# A nanobody against very short patch repair endonuclease

The surface this nanobody covers is built from one face of a helix, with strands and loops alongside it. It belongs to the very short patch repair endonuclease of Acidovorax carolinensis, a DNA repair enzyme.

Target sequence: MADVVSVAVRSAMMAGIKGKNTKLEMLVRKALFAEGYRFRLHRKDLPGSPDIVLPRRKVAIFVHGCFWHAHQGCRLAKLPATRPDFWREKLGRNAARDEAAVSALSLQGWRVLVIWECYLRQQRGLPEIAAAVSNWIAQGMNVGQLVAASAAHPA

Starting nanobody: DVQLVESGGGLVQPGGSLRLSCAASGDTSSLNIMGWYRQAPGKQRELVATIGLLGRRKYADSVKGRFTISRDNAKNTVYLQMNSLRPEDTAVYYCNARFFAGGELTPGYWGQGTLVTVSS

The predicted pose of the binder on its target:
Amino acid sequence: MADVVSVAVRSAMMAGIKGKNTKLEMLVRKALFAEGYRFRLHRKDLPGSPDIVLPRRKVAIFVHGCFWHAHQGCRLAKLPATRPDFWREKLGRNAARDEAAVSALSLQGWRVLVIWECYLRQQRGLPEIAAAVSNWIAQGMNVGQLVAASAAHPA
Amino acid sequence: DVQLVESGGGLVQPGGSLRLSCAASGDTSSLNIMGWYRQAPGKQRELVATIGLLGRRKYADSVKGRFTISRDNAKNTVYLQMNSLRPEDTAVYYCNARFFAGGELTPGYWGQGTLVTVSS
């Protein structure tokens, strides 16, 4: 029993250097669990190693920190004042990998939902997050995003 | 099959603006990346801008800050807002829409092109 989460925990710890992604992922997992979803974590056999997978519904979920994943047009993704070209290139490579993973998952028949940090920060609690995911699943779209609802941040 | 129909081209003075539209129709459920390329006489077709399924935009250096690509996924339409136009922007502009087949990104579908002329 004591080592049930050791692989997933080690992967999250190695990713923790990159900021708040572990906490954001935990919020989404708690919301889904409260709604009775059955899910698997960090499917490394899938393109991009989605953070959360709903196998029965063939849905892959990514929980993205806005800075690390270079969320275009988002104030949470502003480049540091120092070495902006270095950060632009480094974060640009991350964004390119994200797009490639979504495309590869779509070709394998997966539906893909990206949940952004800016969206999660606007939610008051787990029920709103769970409702947004459930609504997206019900709509039948192949690719979607949950982003902040502020018109003050369009690119 | 997918059909791409461009519109919005024309003659404009330097410093002017145009907005190109490209509507995709047919079996559009597999489309991933949409974009604009241009070809001036005697030159190779070059990338202008692309936009992915997640809304990530990419621009040629020559148009950054002047051109804006956007996408309406519900209408399967991509737009190119062209501001501060220069004579060197004169070209036939082609819409492109790509999808993956066999794990590789296809050359995709192309429109017939719309002419943009920037001249005094």

All structures and effects described here are computed, and real binding may differ. Residues are numbered sequentially along each chain, without an antibody numbering scheme.

At the start, the binder's CDR2 loop places Leu53 against target Val143, and Leu54 against target Val102, Val114 and Gln145. Binder Arg56 and Arg57 hydrogen-bond to the target loop at Ala70 and Gln72, while Phe100 of CDR3 rests on the helix at Ser103 and Leu107. Each design mutates the current lead, the best binder so far, and is compared with it.

## CDR1 and CDR2 along the helix and strands

The first design, p.Ser30Gly + p.Gly55Ser, is predicted to be favorable for binding. In CDR2, Gly55 only grazes target Gln72 and Gln145, whereas serine supplies a hydroxyl and hydrogen-bonds to Gln145. In CDR1, Ser30 has no stable contact, and glycine brushes target Ser103 and Leu107. Binder Phe100 also picks up target Ala104. The new bond is a plausible cause, though either mutation could contribute. Both enter the current lead.

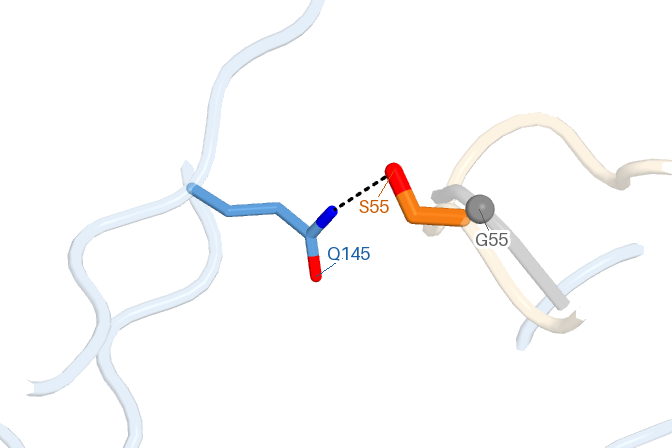
The p.Gly55Ser mutation beside target Gln145, with the old side chain gray, the new one orange and target residues blue. Dashes in these pictures mark polar contacts in a single prediction; a bond that most other predictions lack is treated as absent in the text.

Our model suggests that p.Asn32Ser + p.Leu54Tyr greatly hinders recognition of the target. No reliable pose emerges, so only the lead's contacts can be read. There, Asn32 of CDR1 hydrogen-bonds to target Ser103 and the Glu99 backbone. Leu54 nestles among target Asp98, Glu99, Val102, Val114 and Gln145, with backbone hydrogen bonds to Glu99 and Gln145. Serine may be too short for its role, and tyrosine too bulky. Neither is kept.

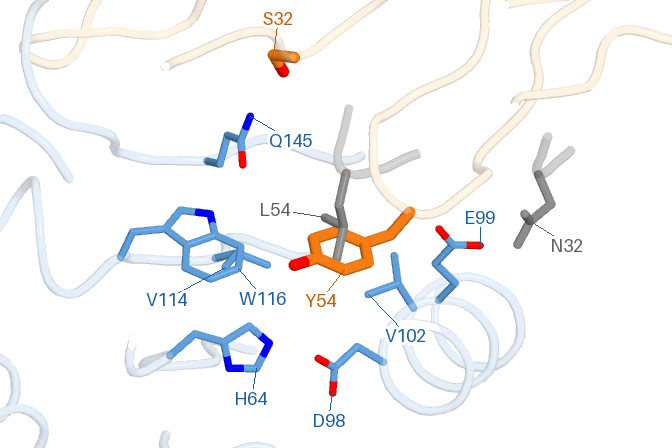
The p.Asn32Ser + p.Leu54Tyr mutations, with target residues including Asp98, Glu99, Val102 and Gln145.

At first look, p.Gly52Ser + p.Lys58Asn seems to help predicted binding greatly. Gly52 in CDR2 hardly reaches target Glu99, but serine packs against it and forms a hydrogen bond, as suits a small donor beside a carboxylate. Binder Asn32 and Phe100 also gain contacts with Glu99, while Leu54 loses target Val114 and Phe100 loses Ala104. Position 58 has no stable contact as either residue, making Ser52 the likelier, though unproven, cause. Both mutations are carried forward.

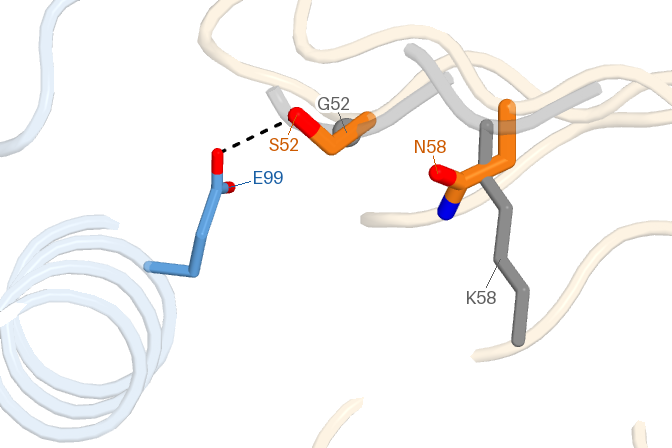
The p.Gly52Ser + p.Lys58Asn mutations, shown with target Glu99.

## The leucine pair of CDR2

When p.Leu53Gln + p.Leu54Tyr is introduced into the current lead, predicted binding declines sharply, and the binder cannot be placed with confidence. Leu53 ordinarily covers target Val102 and Val143. Glutamine would bring a polar amide to these nonpolar side chains, while tyrosine may crowd the site next door. The lead is unchanged.

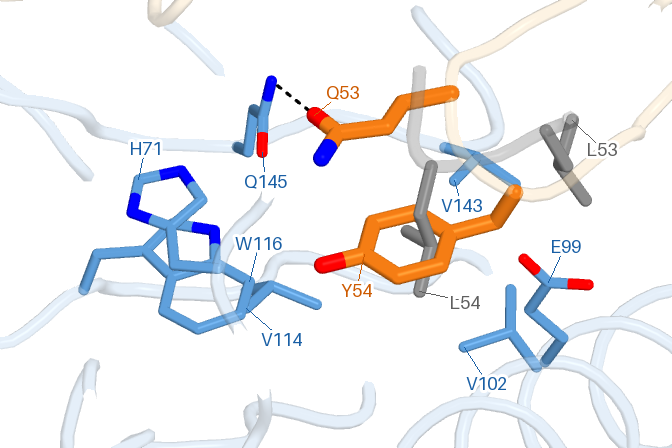
The p.Leu53Gln + p.Leu54Tyr mutations, with target residues including Val102, Val114, Val143 and Gln145.

For p.Gly30Ser + p.Leu54Tyr, the expected effect is strongly unfavorable, again without a dependable pose. Gly30 touches the helix only lightly, and serine there merely restores the starting residue. Suspicion therefore falls on replacing the closely packed Leu54, and the pair is dropped.

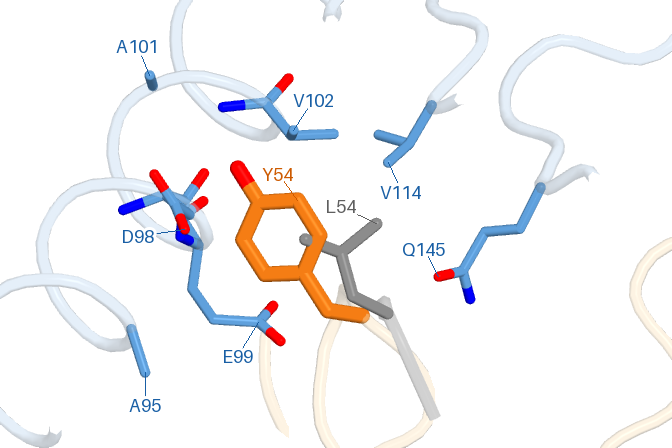
The p.Leu54Tyr variant laid onto the earlier design's pose, with target Asp98, Glu99, Val102 and Gln145.

The model suggests that p.Leu53Val + p.Leu54His severely hinders recognition, leaving the pose uncertain. Valine is nonpolar but shorter than leucine, and may not span target Val102 and Val143. Histidine offers a flat, polar ring where leucine fits against Val102. Both leucines stay.

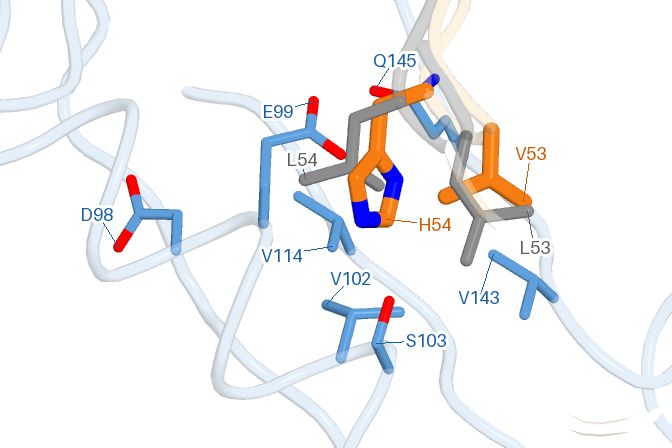
The p.Leu53Val + p.Leu54His variant laid onto the earlier design's pose, with target Glu99, Val102, Val143 and Gln145.

## The helix rim and the loop beside it

The pair p.Ser29Arg + p.Gly30Asp appears about neutral for predicted binding. The lead's Ser29 and Gly30 only skim target Leu107, and both replacements pack against it. These added contacts bring no clear benefit, which suggests a tolerant rim. The current lead stands.

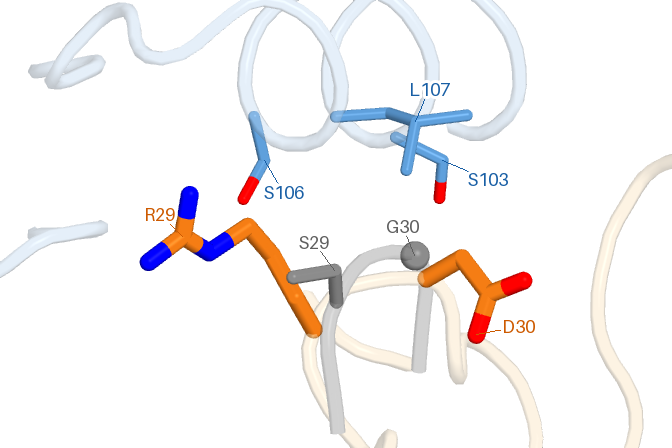
The p.Ser29Arg + p.Gly30Asp mutations beside target Ser103, Ser106 and Leu107.

With p.Leu53Phe + p.Arg56Tyr in the current lead, modelled binding falls steeply and no trustworthy pose remains. In the lead, Arg56 hydrogen-bonds to the backbone of target His69 and Ala70, lies against Ala95 and Glu99, and forms a salt bridge with Glu99. Tyrosine lacks the charge for that bridge, and phenylalanine may fit the target valines less well than Leu53. Both are discarded.

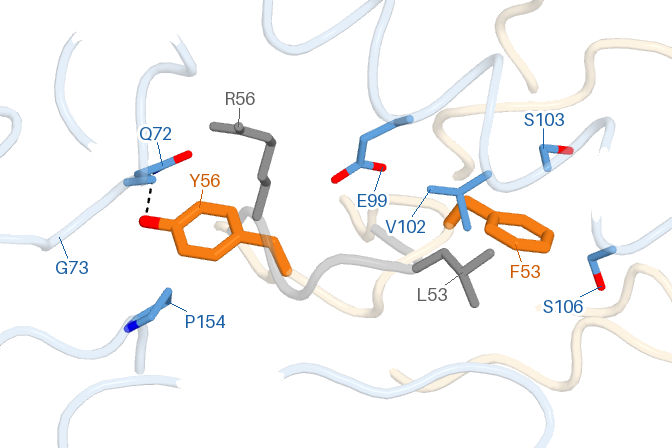
The p.Leu53Phe + p.Arg56Tyr mutations, with target residues including Gln72, Glu99 and Val102.

The computed effect of p.Ser29Lys + p.Ala101Val is favorable for binding. Lysine packs on target Leu107, which serine only skims, probably using its long hydrocarbon stem. Position 101 in CDR3 has no stable target contact before or after. Since Arg29 also reaches Leu107 in a neutral design, the contacts do not fully explain the gain. Both mutations join the lead, in which the Gly30 backbone now hydrogen-bonds to target Ser103.

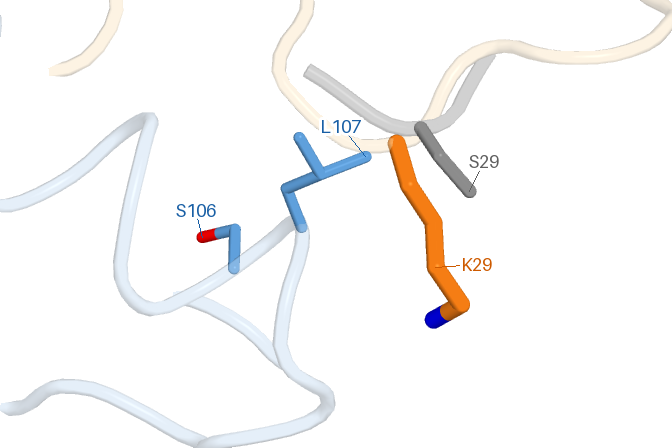
The p.Ser29Lys mutation beside target Ser106 and Leu107.

## Around target Glu99 and Val102

Our model suggests that p.Asn32Asp + p.Leu54Tyr strongly hinders recognition, and the binder adopts a different pose. Asp32 hydrogen-bonds to target Gln145 in place of Glu99 and Ser103, plausibly because a carboxylate cannot donate hydrogen bonds as the amide does and is repelled by Glu99. Tyr54 packs on target Glu99, Val102 and Val143 but lacks the backbone bonds of Leu54. Neither mutation is kept.

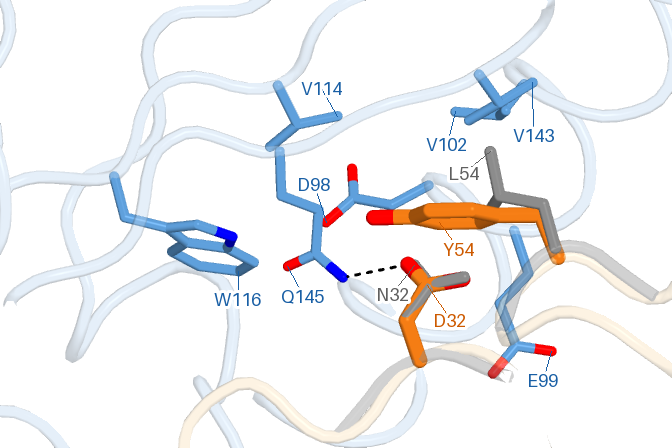
The p.Asn32Asp + p.Leu54Tyr mutations, with the old binder laid onto the new pose beside target Glu99, Val102, Val143 and Gln145.

On inspection, p.Gly30Ser + p.Leu53Glu seems to hurt predicted binding badly. Glu53 retains target Val143 but loses Val102, consistent with a charge being ill suited to a nonpolar patch. Ser30 packs on target Leu107 but gives up the backbone bond to Ser103. Binder Asn32 gains packing on Glu99, yet Lys29 leaves Leu107 and Leu54 loses its backbone bond to Glu99. The lead is retained.

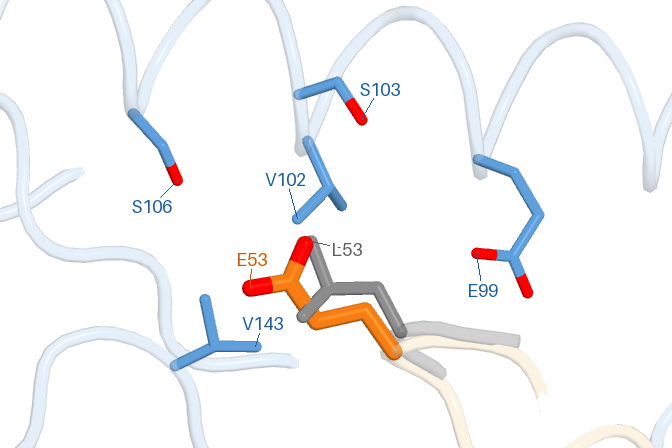
The p.Leu53Glu mutation, with target residues including Glu99, Val102 and Val143.

Once p.Arg56Lys + p.Phe100Gly is introduced, expected binding drops markedly. Lysine keeps the positive charge but only brushes target Gln72 and Glu99, losing the salt bridge and the bonds to the loop. Arginine's broad guanidinium group may be needed to engage both at once. Gly100 also forfeits the ring's packing on target Glu99, Ala100 and Ser103, although binder Val101 moves onto Glu99 and Ala100. Either loss could matter, and both mutations are set aside.

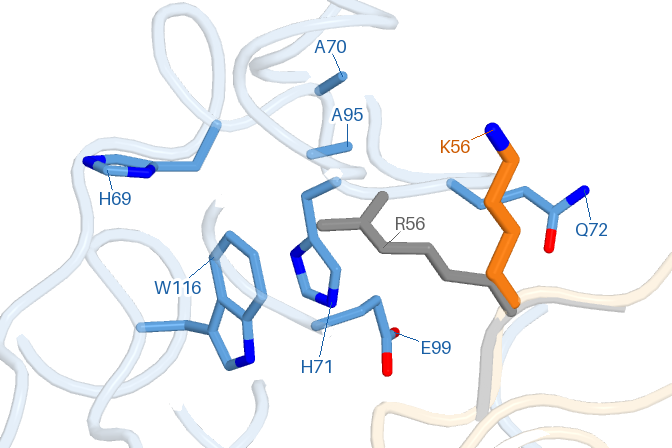
The p.Arg56Lys mutation, with target residues including His69, Ala70, Gln72 and Glu99.

For p.Gly30Ser + p.Leu54Gly, the predicted effect is strongly unfavorable, with no credible pose. Glycine removes the side chain that covers target Val102 and its neighbors, and may loosen the backbone that bonds to Glu99 and Gln145. Serine may also disturb the bond from position 30 to target Ser103. The lead stays as it is.

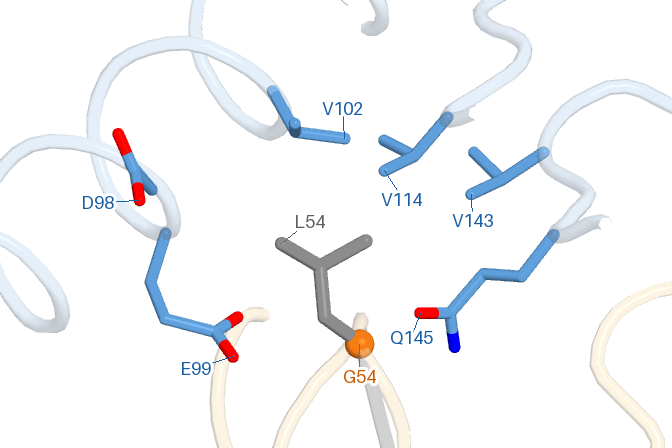
The p.Leu54Gly variant laid onto the earlier design's pose, with target Asp98, Glu99, Val102 and Gln145.

## CDR2 against the His69 to Gln72 loop

The model suggests that p.Lys29Ser + p.Arg56Ile greatly hinders recognition. Ser29 still packs on target Leu107, and binder Ser55 regains a hydrogen bond to Gln145. Ile56, however, only grazes target Gln72, Ala95 and Glu99, with no polar group to replace arginine's bonds. As earlier leads carry Ser29, position 56 is the likelier cause. The pair is dropped.

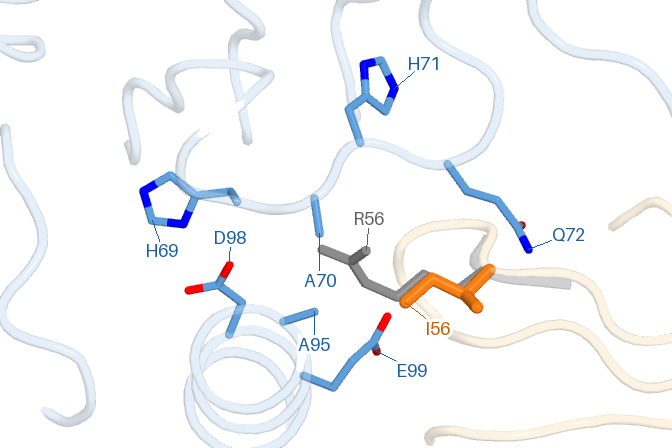
The p.Arg56Ile mutation, with target residues including His69, Ala70, Ala95 and Glu99.

The combination p.Leu54Ile + p.Arg56Gln seems to hurt predicted binding severely. Ile54 packs on target Glu99, Val102 and Val114 but loses the backbone hydrogen bonds, perhaps because its branch lies closer to the main chain. Gln56 packs on target Gln72 and bonds to its backbone, leaving His69, Ala70 and Glu99. Binder Arg57 loses its own bond to Gln72. Neither mutation is adopted.

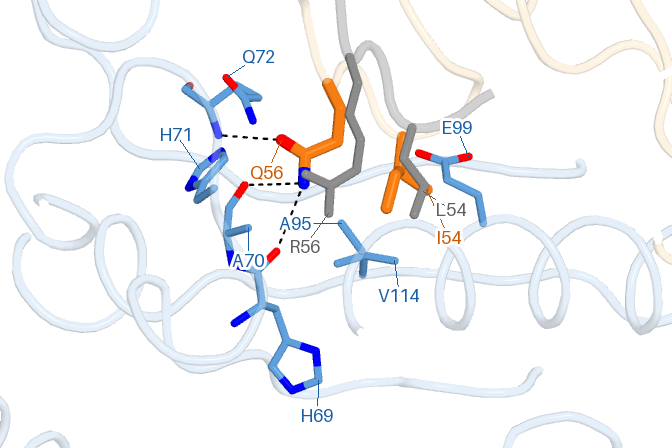
The p.Leu54Ile + p.Arg56Gln mutations, with target residues including Ala70, Gln72, Glu99 and Val114.

## What the target asks of a binder

The best design overall carries p.Ser29Lys + p.Ser30Gly + p.Gly52Ser + p.Gly55Ser + p.Lys58Asn + p.Ala101Val. It is predicted to bind far better than the start, with a confidently modelled interface.

Final nanobody: DVQLVESGGGLVQPGGSLRLSCAASGDTKGLNIMGWYRQAPGKQRELVATISLLSRRNYADSVKGRFTISRDNAKNTVYLQMNSLRPEDTAVYYCNARFFVGGELTPGYWGQGTLVTVSS

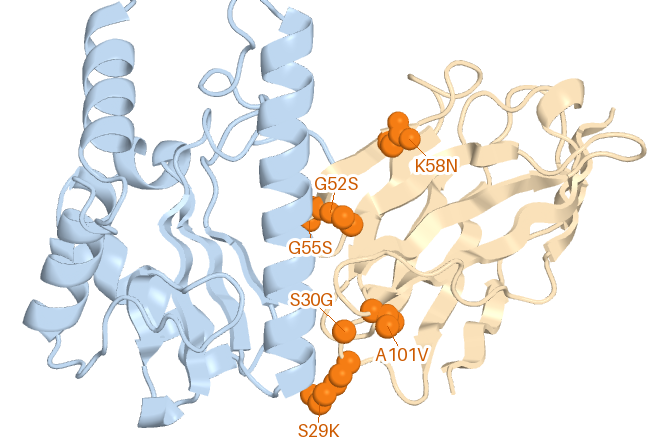
The whole final complex, with the target pale blue, the binder pale orange and side chains that differ from the start as orange spheres.

The predictions favor surrounding target Glu99 with hydrogen-bond donors: an amide at binder position 32, a small hydroxyl at 52, and arginine at 56, which also grips the His69 and Ala70 backbone. They favor leucines at 53 and 54 over the patch formed by target Val102, Val143 and Gln145, with the backbone bonds of Leu54 intact. Binder Phe100 covers the helix, and Arg57 holds target Gln72. The rim near target Leu107 is more forgiving, with Lys29 and Gly30 in the favored combination.

Because mutations come in pairs, individual roles remain inferences. Within that limit, the predictions favor avoiding acidic residues at binder positions 32 and 53, changes to the size, shape or polarity of either leucine, and substitutes for Arg56, even one that keeps its charge.